# A nanobody against an Arthrobacter DUF4352 protein

How does a binder grip a surface that is both greasy and acidic? This site on a DUF4352 domain-containing protein from Arthrobacter sets hydrophobic side chains, which favor burial, among carboxylates, which need water or polar partners. The binder is a 116-residue nanobody. All structures and outcomes here are computed, so every change in binding is a prediction rather than a measurement.

Target sequence: MGELAGIRDANGEYLVTFVVNDIVVDIPCTEQFAEPPENGHFVALDVSVETSPNMLDSDLIQQFSMSSYTFQAIGPDGVTSNAGADSVATLFCLEDSLLLPTDIGPGEKANGLVLLDVASPSGILIYQDFWTGSAWEYAY

Starting nanobody: EVQLVESGGGLVQAGGSLRLSCAASGSTSNIYEVGWYRQAPGKQRVVVASITDEGNILYSNSVKGRFTISRDNAKNTVYLQMNSLKPEDTAVYYCWLKKKSGVRYWGQGTQVTVSS

Predicted complex (target, then binder):
């Protein structure tokens, strides 16, 4: 957490860089008709992303995505959640302007929250990039 | 501007089926996500299902296995196939659409009534 992560081309040049700046367990919802978490706990990641203008030149990645669909959660006993880290409850918890855009193209900068719904208030979050299959782990 | 019009609601016996449609018109480019929520009389609205432009689908636990969301991008229409209907499914069903910009649009709703 707080460390620069990234996807590089064959020449070692970054195509995407991102930083998980903070992880908030049991973040309160901002929306009036928000539903409680279905899996147990809302967890929000504060993320910064920057993509290279040349990102598409490499054939490695077509866009950068980080959303609840790209995460797995492992509880403190090492059990991976079969439900993953998403639910319908994440869709209307936070005002949309607070959320990280879900598809980030070349030459962009984005900041925002990624909202997850996980079974345990602590453990390991695993982000896996769809295009490259690379994965990063974050303790929470 | 996007307009959403739901159709396909009605009265059905428990155990029966209905198929809802939500047709989008207007500025229908750059759609990220479409979905359905429902509101029963005197209750808060709850999300039922959603589908993204990448094909990621979510269902609420109360409808999983009974309802199927799908879309026809050529017609700008999203569908909700509702099988094995229960009296608890009685509600006004609304569709919603979220643009990649984050802007949301809502429909006017269609009534579904499931009699025992």
């Amino acid at each position: 957490m707080g460390e620069l992560a990234g996807i590089r081309d064959a020449n070692g040049e970054y195509l995407v860089t991102f930083v998980v700046n903070d992880i908030v367990v049991d973040i309160p919802c901002t929306e009036q008709f928000a539903e409680p978490p279905e899996n147990g706990h809302f967890v929000a990641l504060d993320v910064s992303v920057e993509t290279s203008p040349n990102m598409l030149d490499s054939d490695l990645i077509q866009q950068f995505s980080m959303s609840s669909y790209t995460f797995q959660a492992i509880g403190p006993d090492g059990v991976t959640s079969n439900a993953g880290a998403d639910s319908v409850a994440t869709l209307f918890c936070l005002e949309d302007s607070l959320l990280l855009p879900t598809d980030i193209g070349p030459g962009e900068k984005a900041n925002g929250l990624v909202l997850l719904d996980v079974a345990s208030p602590s453990g390991i979050l695993i982000y896996q990039d769809f295009w490259t299959g690379s994965a990063w782990e974050y303790a929470y | 501007e996007v307009q959403l019009v739901e159709s396909g609601g009605g009265l059905v016996q428990a155990g029966g089926s209905l198929r809802l449609s939500c047709a989008a018109s207007g500025s229908t480019s750059n759609i990220y996500e479409v979905g359905w929520y429902r509101q029963a009389p005197g209750k808060q609205r709850v999300v039922v299902a959603s589908i993204t432009d990448e094909g990621n689908i979510l269902y609420s636990n109360s409808v999983k296995g009974r309802f199927t969301i799908s879309r026809d991008n050529a017609k700008n229409t999203v569908y909700l196939q509702m099988n094995s209907l229960k009296p608890e499914d009685t509600a006004v069903y609304y569709c919603w659409l979220k643009k990649k910009s984050g802007v949301r649009y809502w429909g006017q709703g269609t009534q579904v009534t499931v009699s025992s």

Numbering is sequential along each chain, not by an antibody scheme. The target presents V88, L91, F92 and D96 on helices, with F33, E35, E38, Y69, T102 and D103 among the loop residues. Every substitution is in the binder.

## Y59V

Y59 in CDR2 only grazes target E38 and V88. What happens when it shrinks to valine?

Predicted affinity rises, and Y59V joins the running best. Valine makes the same faint contacts, while binder N61 now rests against target E38. Removing the ring may let this neighboring stretch settle closer.

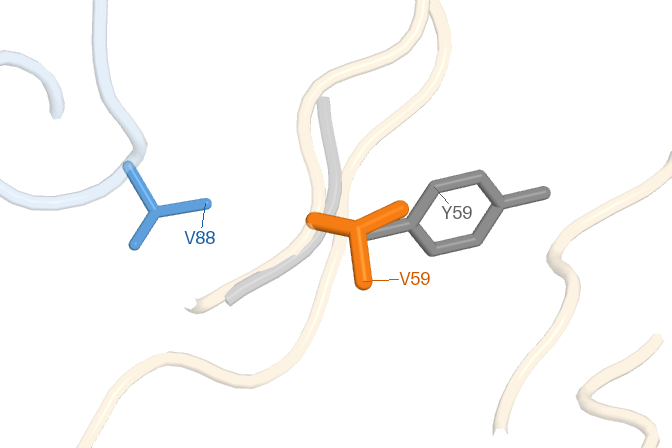
Y59V beside target V88, with the old side chain gray, the new one orange and target residues blue. Only one of the repeated predictions is pictured each time, with dashes for its possible hydrogen bonds; some don't hold up in repeat predictions, and the text doesn't count them.

## Y32L

Y32 in CDR1 lies against target T102. Can leucine do the same job?

The substitution is expected to hurt badly and is dropped. No reliable binding arrangement emerges, suggesting that hydrophobicity alone does not replace tyrosine's ring and hydroxyl.

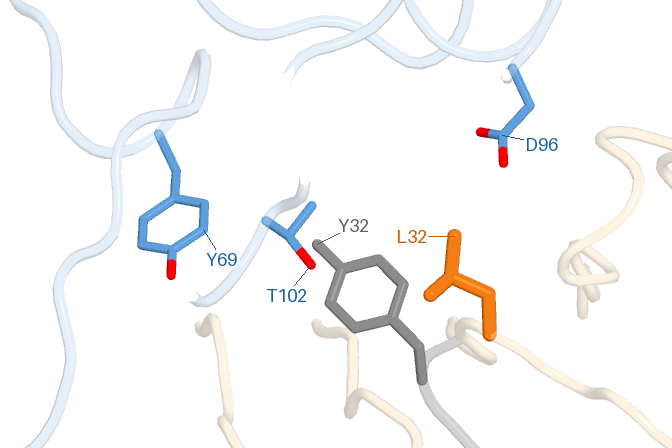
Y32L with target Y69, D96 and T102.

## S101D

S101 in CDR3 has no consistent contact with the target. Does an aspartate here matter?

The predicted effect is positive, so S101D is carried forward. Aspartate finds no steady partner either, and the contacts do not explain the gain.

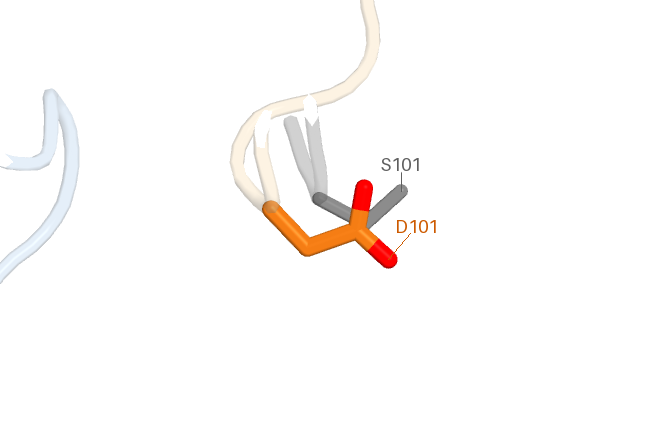
S101D, with no target residue near enough to draw.

## W96S and R104L

In CDR3, W96 covers target L91 and F92. R104 also meets target F92, hydrogen-bonds to the L91 backbone and forms a salt bridge with D96. What follows from making them serine and leucine, respectively?

Predicted affinity falls steeply, leaving no dependable model of the complex. Serine offers little nonpolar surface and leucine cannot pair with an acid, but this trial cannot apportion the loss. Neither is kept.

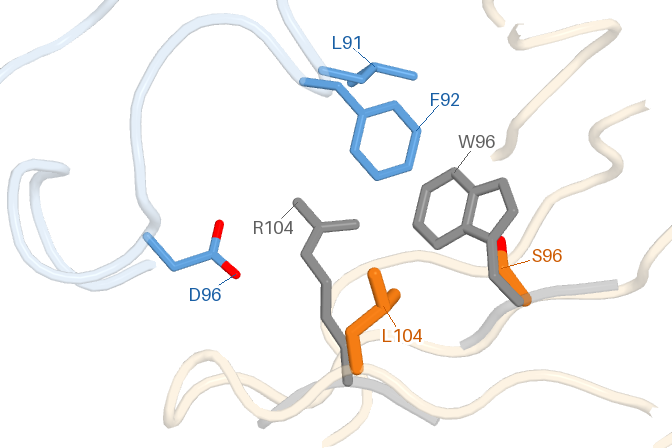
W96S and R104L laid onto the earlier design's pose, with target L91, F92 and D96.

## V59I

V59 in CDR2 brushes target E38 and V88. What does isoleucine's extra carbon do?

Predicted affinity is essentially unchanged, and valine stays. Isoleucine touches the same residues just as lightly, so either branched side chain appears to fit.

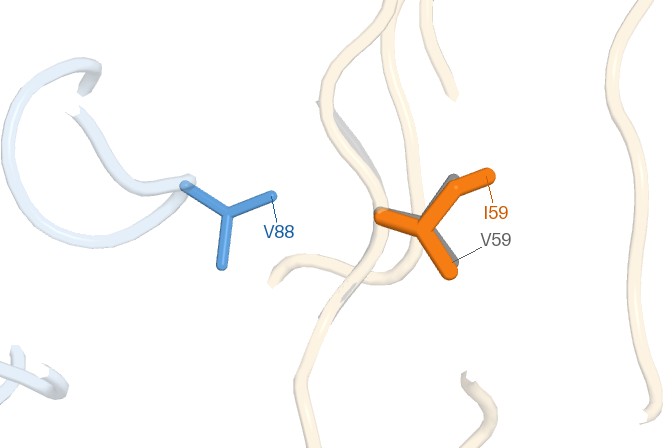
V59I beside target V88.

## N56G

N56 in CDR2 leans on target Y69. What if glycine removes the side chain?

This is predicted to diminish binding sharply, so asparagine remains. Glycine hardly reaches target Y69. Lost contact and a more flexible loop could both contribute.

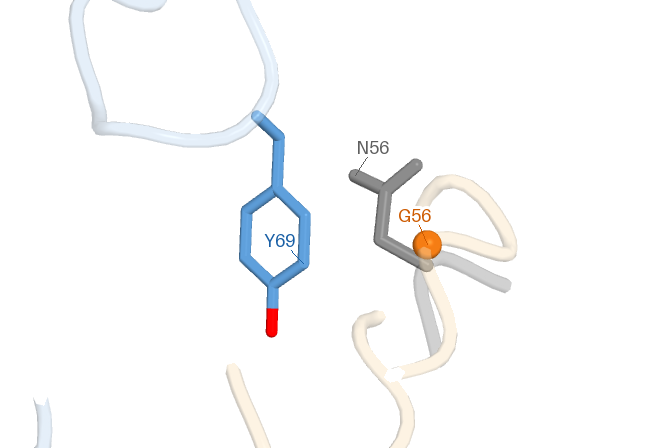
N56G beside target Y69.

## V59Y

V59 still skims target E38 and V88. How does tyrosine fare now that S101D is present?

The reversal is expected to reduce affinity and is discarded. Its own contacts remain faint, but binder S60 loses a hydrogen bond to target E38. As in the first trial, position 59 seems to act through its neighbors.

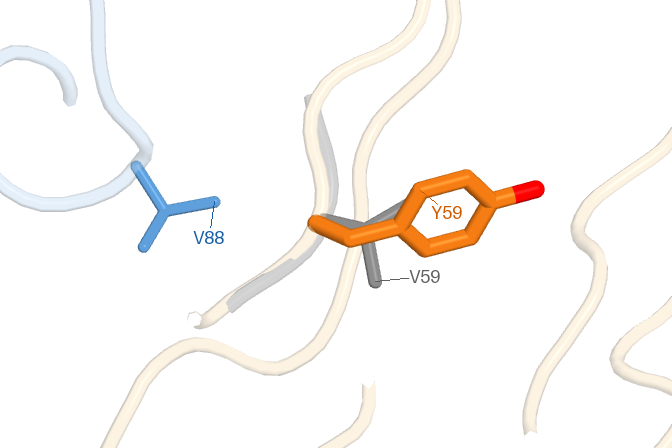
V59Y beside target V88.

## Y32L and T52W

Y32 contacts target T102, while T52 in CDR2 sits against target Y69. What do leucine at 32 and tryptophan at 52 do together?

The predicted effect is negative, and the running best stands. Leucine keeps the T102 contact, but tryptophan meets target L91 instead of Y69, and binder L58 also loses Y69. The large ring may disturb that packing. The loss is milder than with Y32L alone, though that trial lacked S101D, so tryptophan cannot take clear credit.

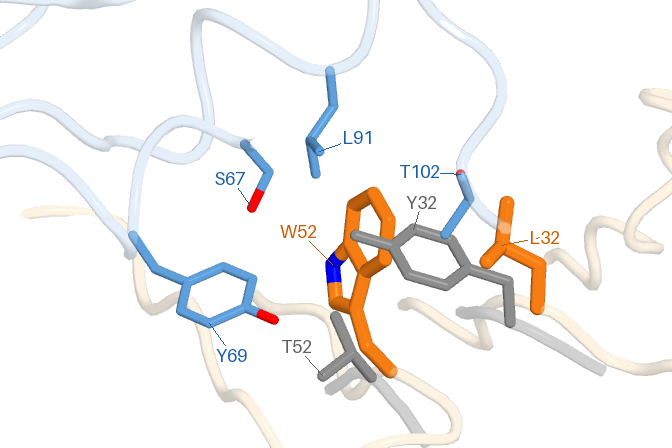
Y32L and T52W with target S67, Y69, L91 and T102.

## Y32N and N56F

Y32 rests on target T102 and N56 on target Y69. How does the design respond to asparagine at 32 and phenylalanine at 56?

Predicted affinity falls, and both are set aside. Each new residue keeps its predecessor's partner, so the contacts do not explain the decline or show which substitution causes it.

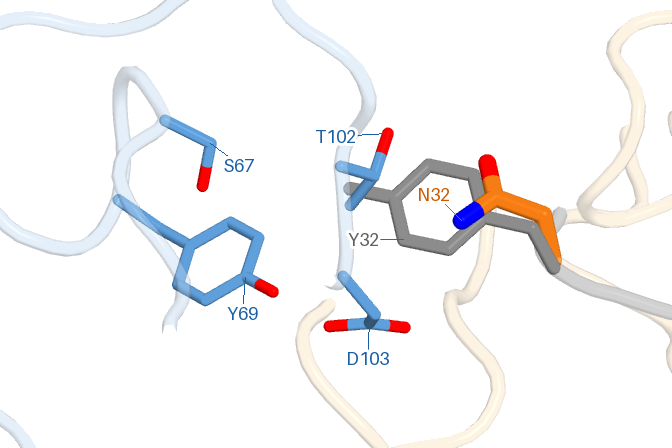
Y32N with target S67, Y69, T102 and D103.

## W96D

Binder W96 lies over target L91 and F92. Can aspartate take its place?

It is expected to hurt severely and is rejected. The binder's placement becomes uncertain, probably because a small, charged group covers these hydrophobic residues poorly. With R104 intact, this trial shows that changing W96 is enough for a large predicted loss.

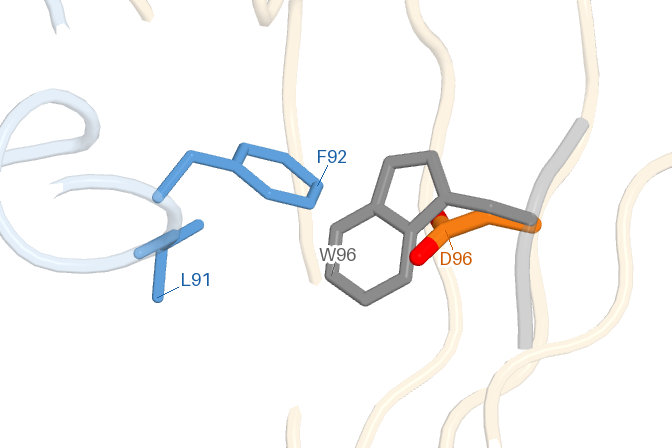
W96D laid onto the earlier design's pose, with target L91 and F92.

## E33I

In the running best, E33 in CDR1 hydrogen-bonds to target Y69. What does a nonpolar isoleucine do there?

Predicted affinity drops a long way, with no trustworthy pose, so glutamate stays. Isoleucine's side chain cannot accept a hydrogen bond from tyrosine, and its branched shape may also fit poorly.

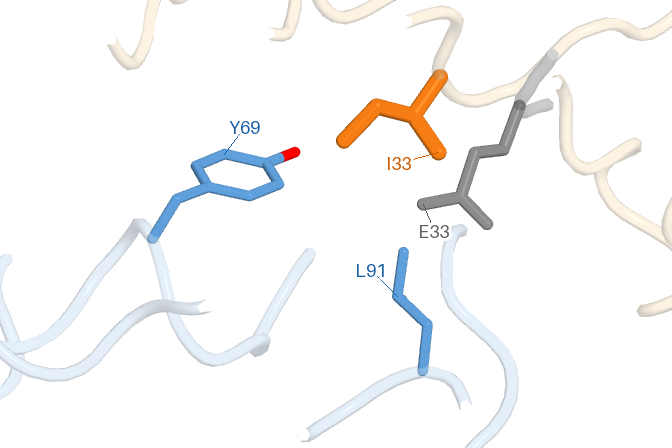
E33I with target Y69 and L91.

## G55D and K100H

G55 in CDR2 has no lasting target contact, while K100 in CDR3 forms a salt bridge with target D103. What comes of aspartate at 55 and histidine at 100?

The pair is predicted to boost binding, and both enter the running best. D55 stays without a steady partner. H100 packs against target D103 and hydrogen-bonds to T102, including a backbone interaction. That closer fit may outweigh the lost salt bridge, although neither substitution is tested alone.

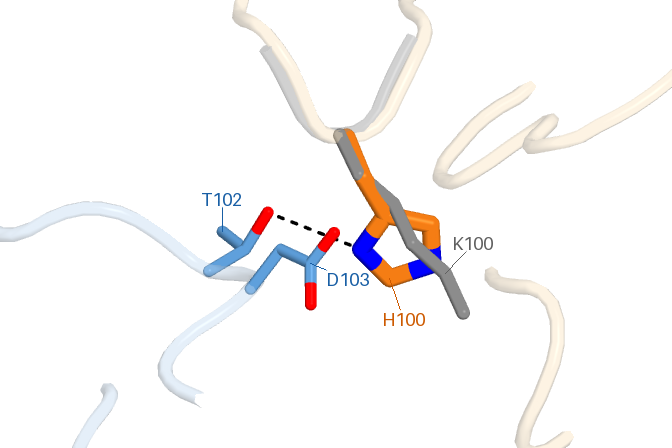
K100H with target T102 and D103.

## S50F

S50 in CDR2 just reaches target Y69 and L91. How would phenylalanine sit between them?

It is expected to reduce affinity greatly and is not retained. The complex can no longer be modelled with confidence. Serine's light contact probably does not leave room for a ring.

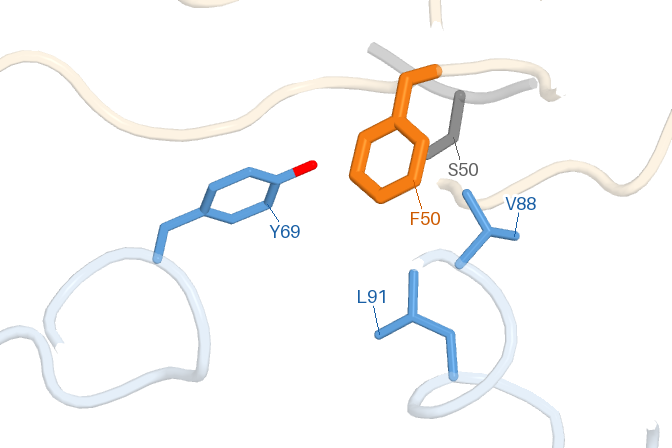
S50F with target Y69, V88 and L91.

## E33V and N56L

E33 now touches target Y69 and L91 only lightly, and N56 lies against Y69. What if they become valine and leucine, respectively?

The predicted effect is strongly negative, with no settled binding mode, and the running best is unchanged. Both remove polar groups near target Y69. This echoes E33I, but their separate effects are unknown.

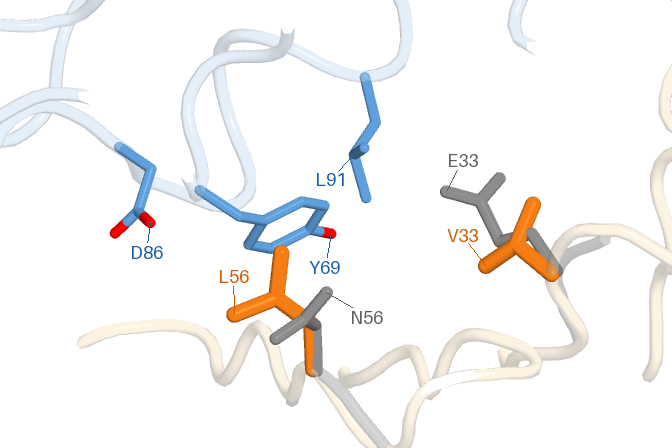
E33V and N56L laid onto the earlier design's pose, with target Y69, D86 and L91.

## Y32H

Y32 still sits against target T102. Can histidine, another polar aromatic, substitute?

Y32H is predicted to diminish binding greatly and is left out. No convincing pose is found. Since leucine, asparagine and histidine all appear only in poorer variants, tyrosine's particular size and shape may matter.

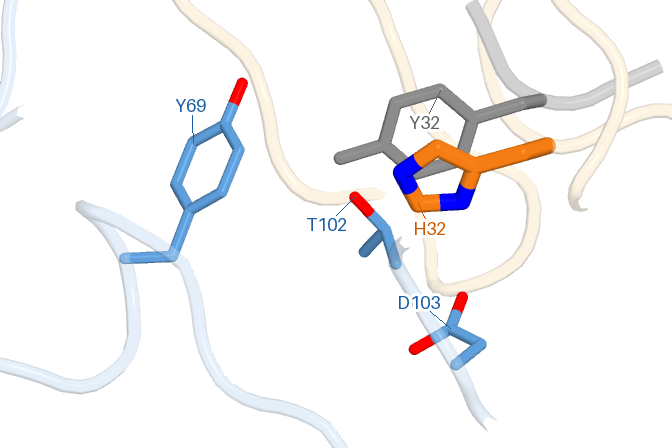
Y32H with target Y69, T102 and D103.

## L58F

L58 in CDR2 nestles among target Y69, D86, S87, V88 and L91. What happens with the larger phenylalanine?

Predicted affinity falls sharply, so leucine is retained. The model cannot place the binder reliably, perhaps because a rigid ring overfills a space that leucine already fits.

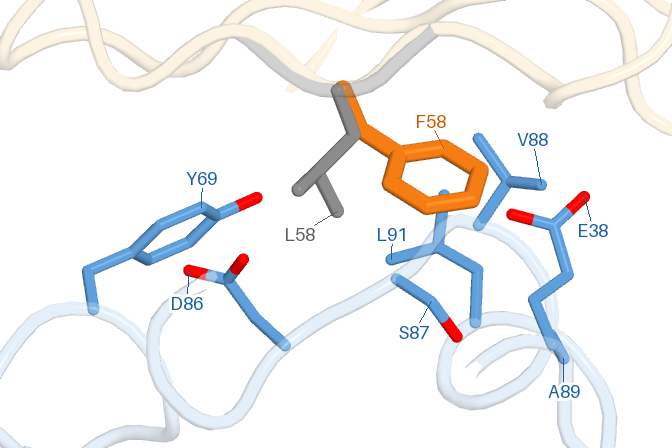
L58F laid onto the earlier design's pose, with target E38, Y69, D86, S87, V88, A89 and L91.

## What this target wants

The best design overall carries G55D, Y59V, K100H and S101D. Its modelled interface is confident, and its predicted binding is far better than the start's.

Final nanobody: EVQLVESGGGLVQAGGSLRLSCAASGSTSNIYEVGWYRQAPGKQRVVVASITDEDNILVSNSVKGRFTISRDNAKNTVYLQMNSLKPEDTAVYYCWLKKHDGVRYWGQGTQVTVSS

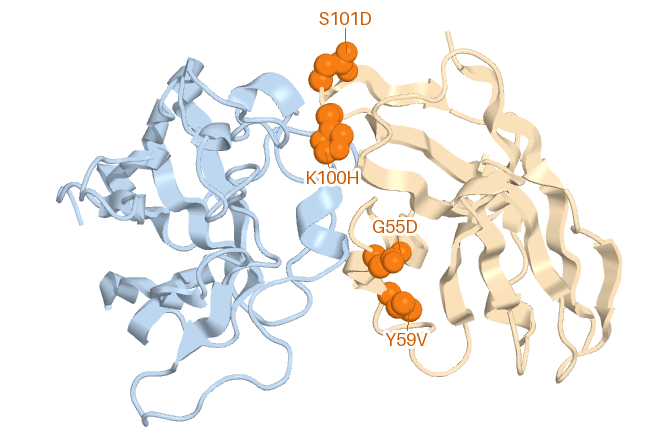
The final complex, target pale blue and binder pale orange, with side chains that differ from the start as orange spheres.

The predictions favor closely fitted nonpolar cover for target V88, L91 and F92, chiefly a large aromatic at binder 96 and leucine at 58. Framework V47 and W106 add to this cover, while binder Q44, R45 and V46 reach target F33 and E35, though none of these framework residues is varied.

Around that patch, the modelled interface uses positive and polar partners. Binder K98 and R104 pair with target D96, S60 and N61 hydrogen-bond to target E38, and H100 engages target T102 and D103. Tyrosine is preferred at binder 32, beside target T102. Near target Y69, the favored designs keep polar E33, T52 and N56 and a small residue at 50. Valine or isoleucine suits position 59, and aspartate at 101 is favored for reasons the contacts leave open.

The predictions argue against shrinking or charging W96, putting bulky rings at 50 or 58, replacing Y32, and stripping the polar side chains beside target Y69.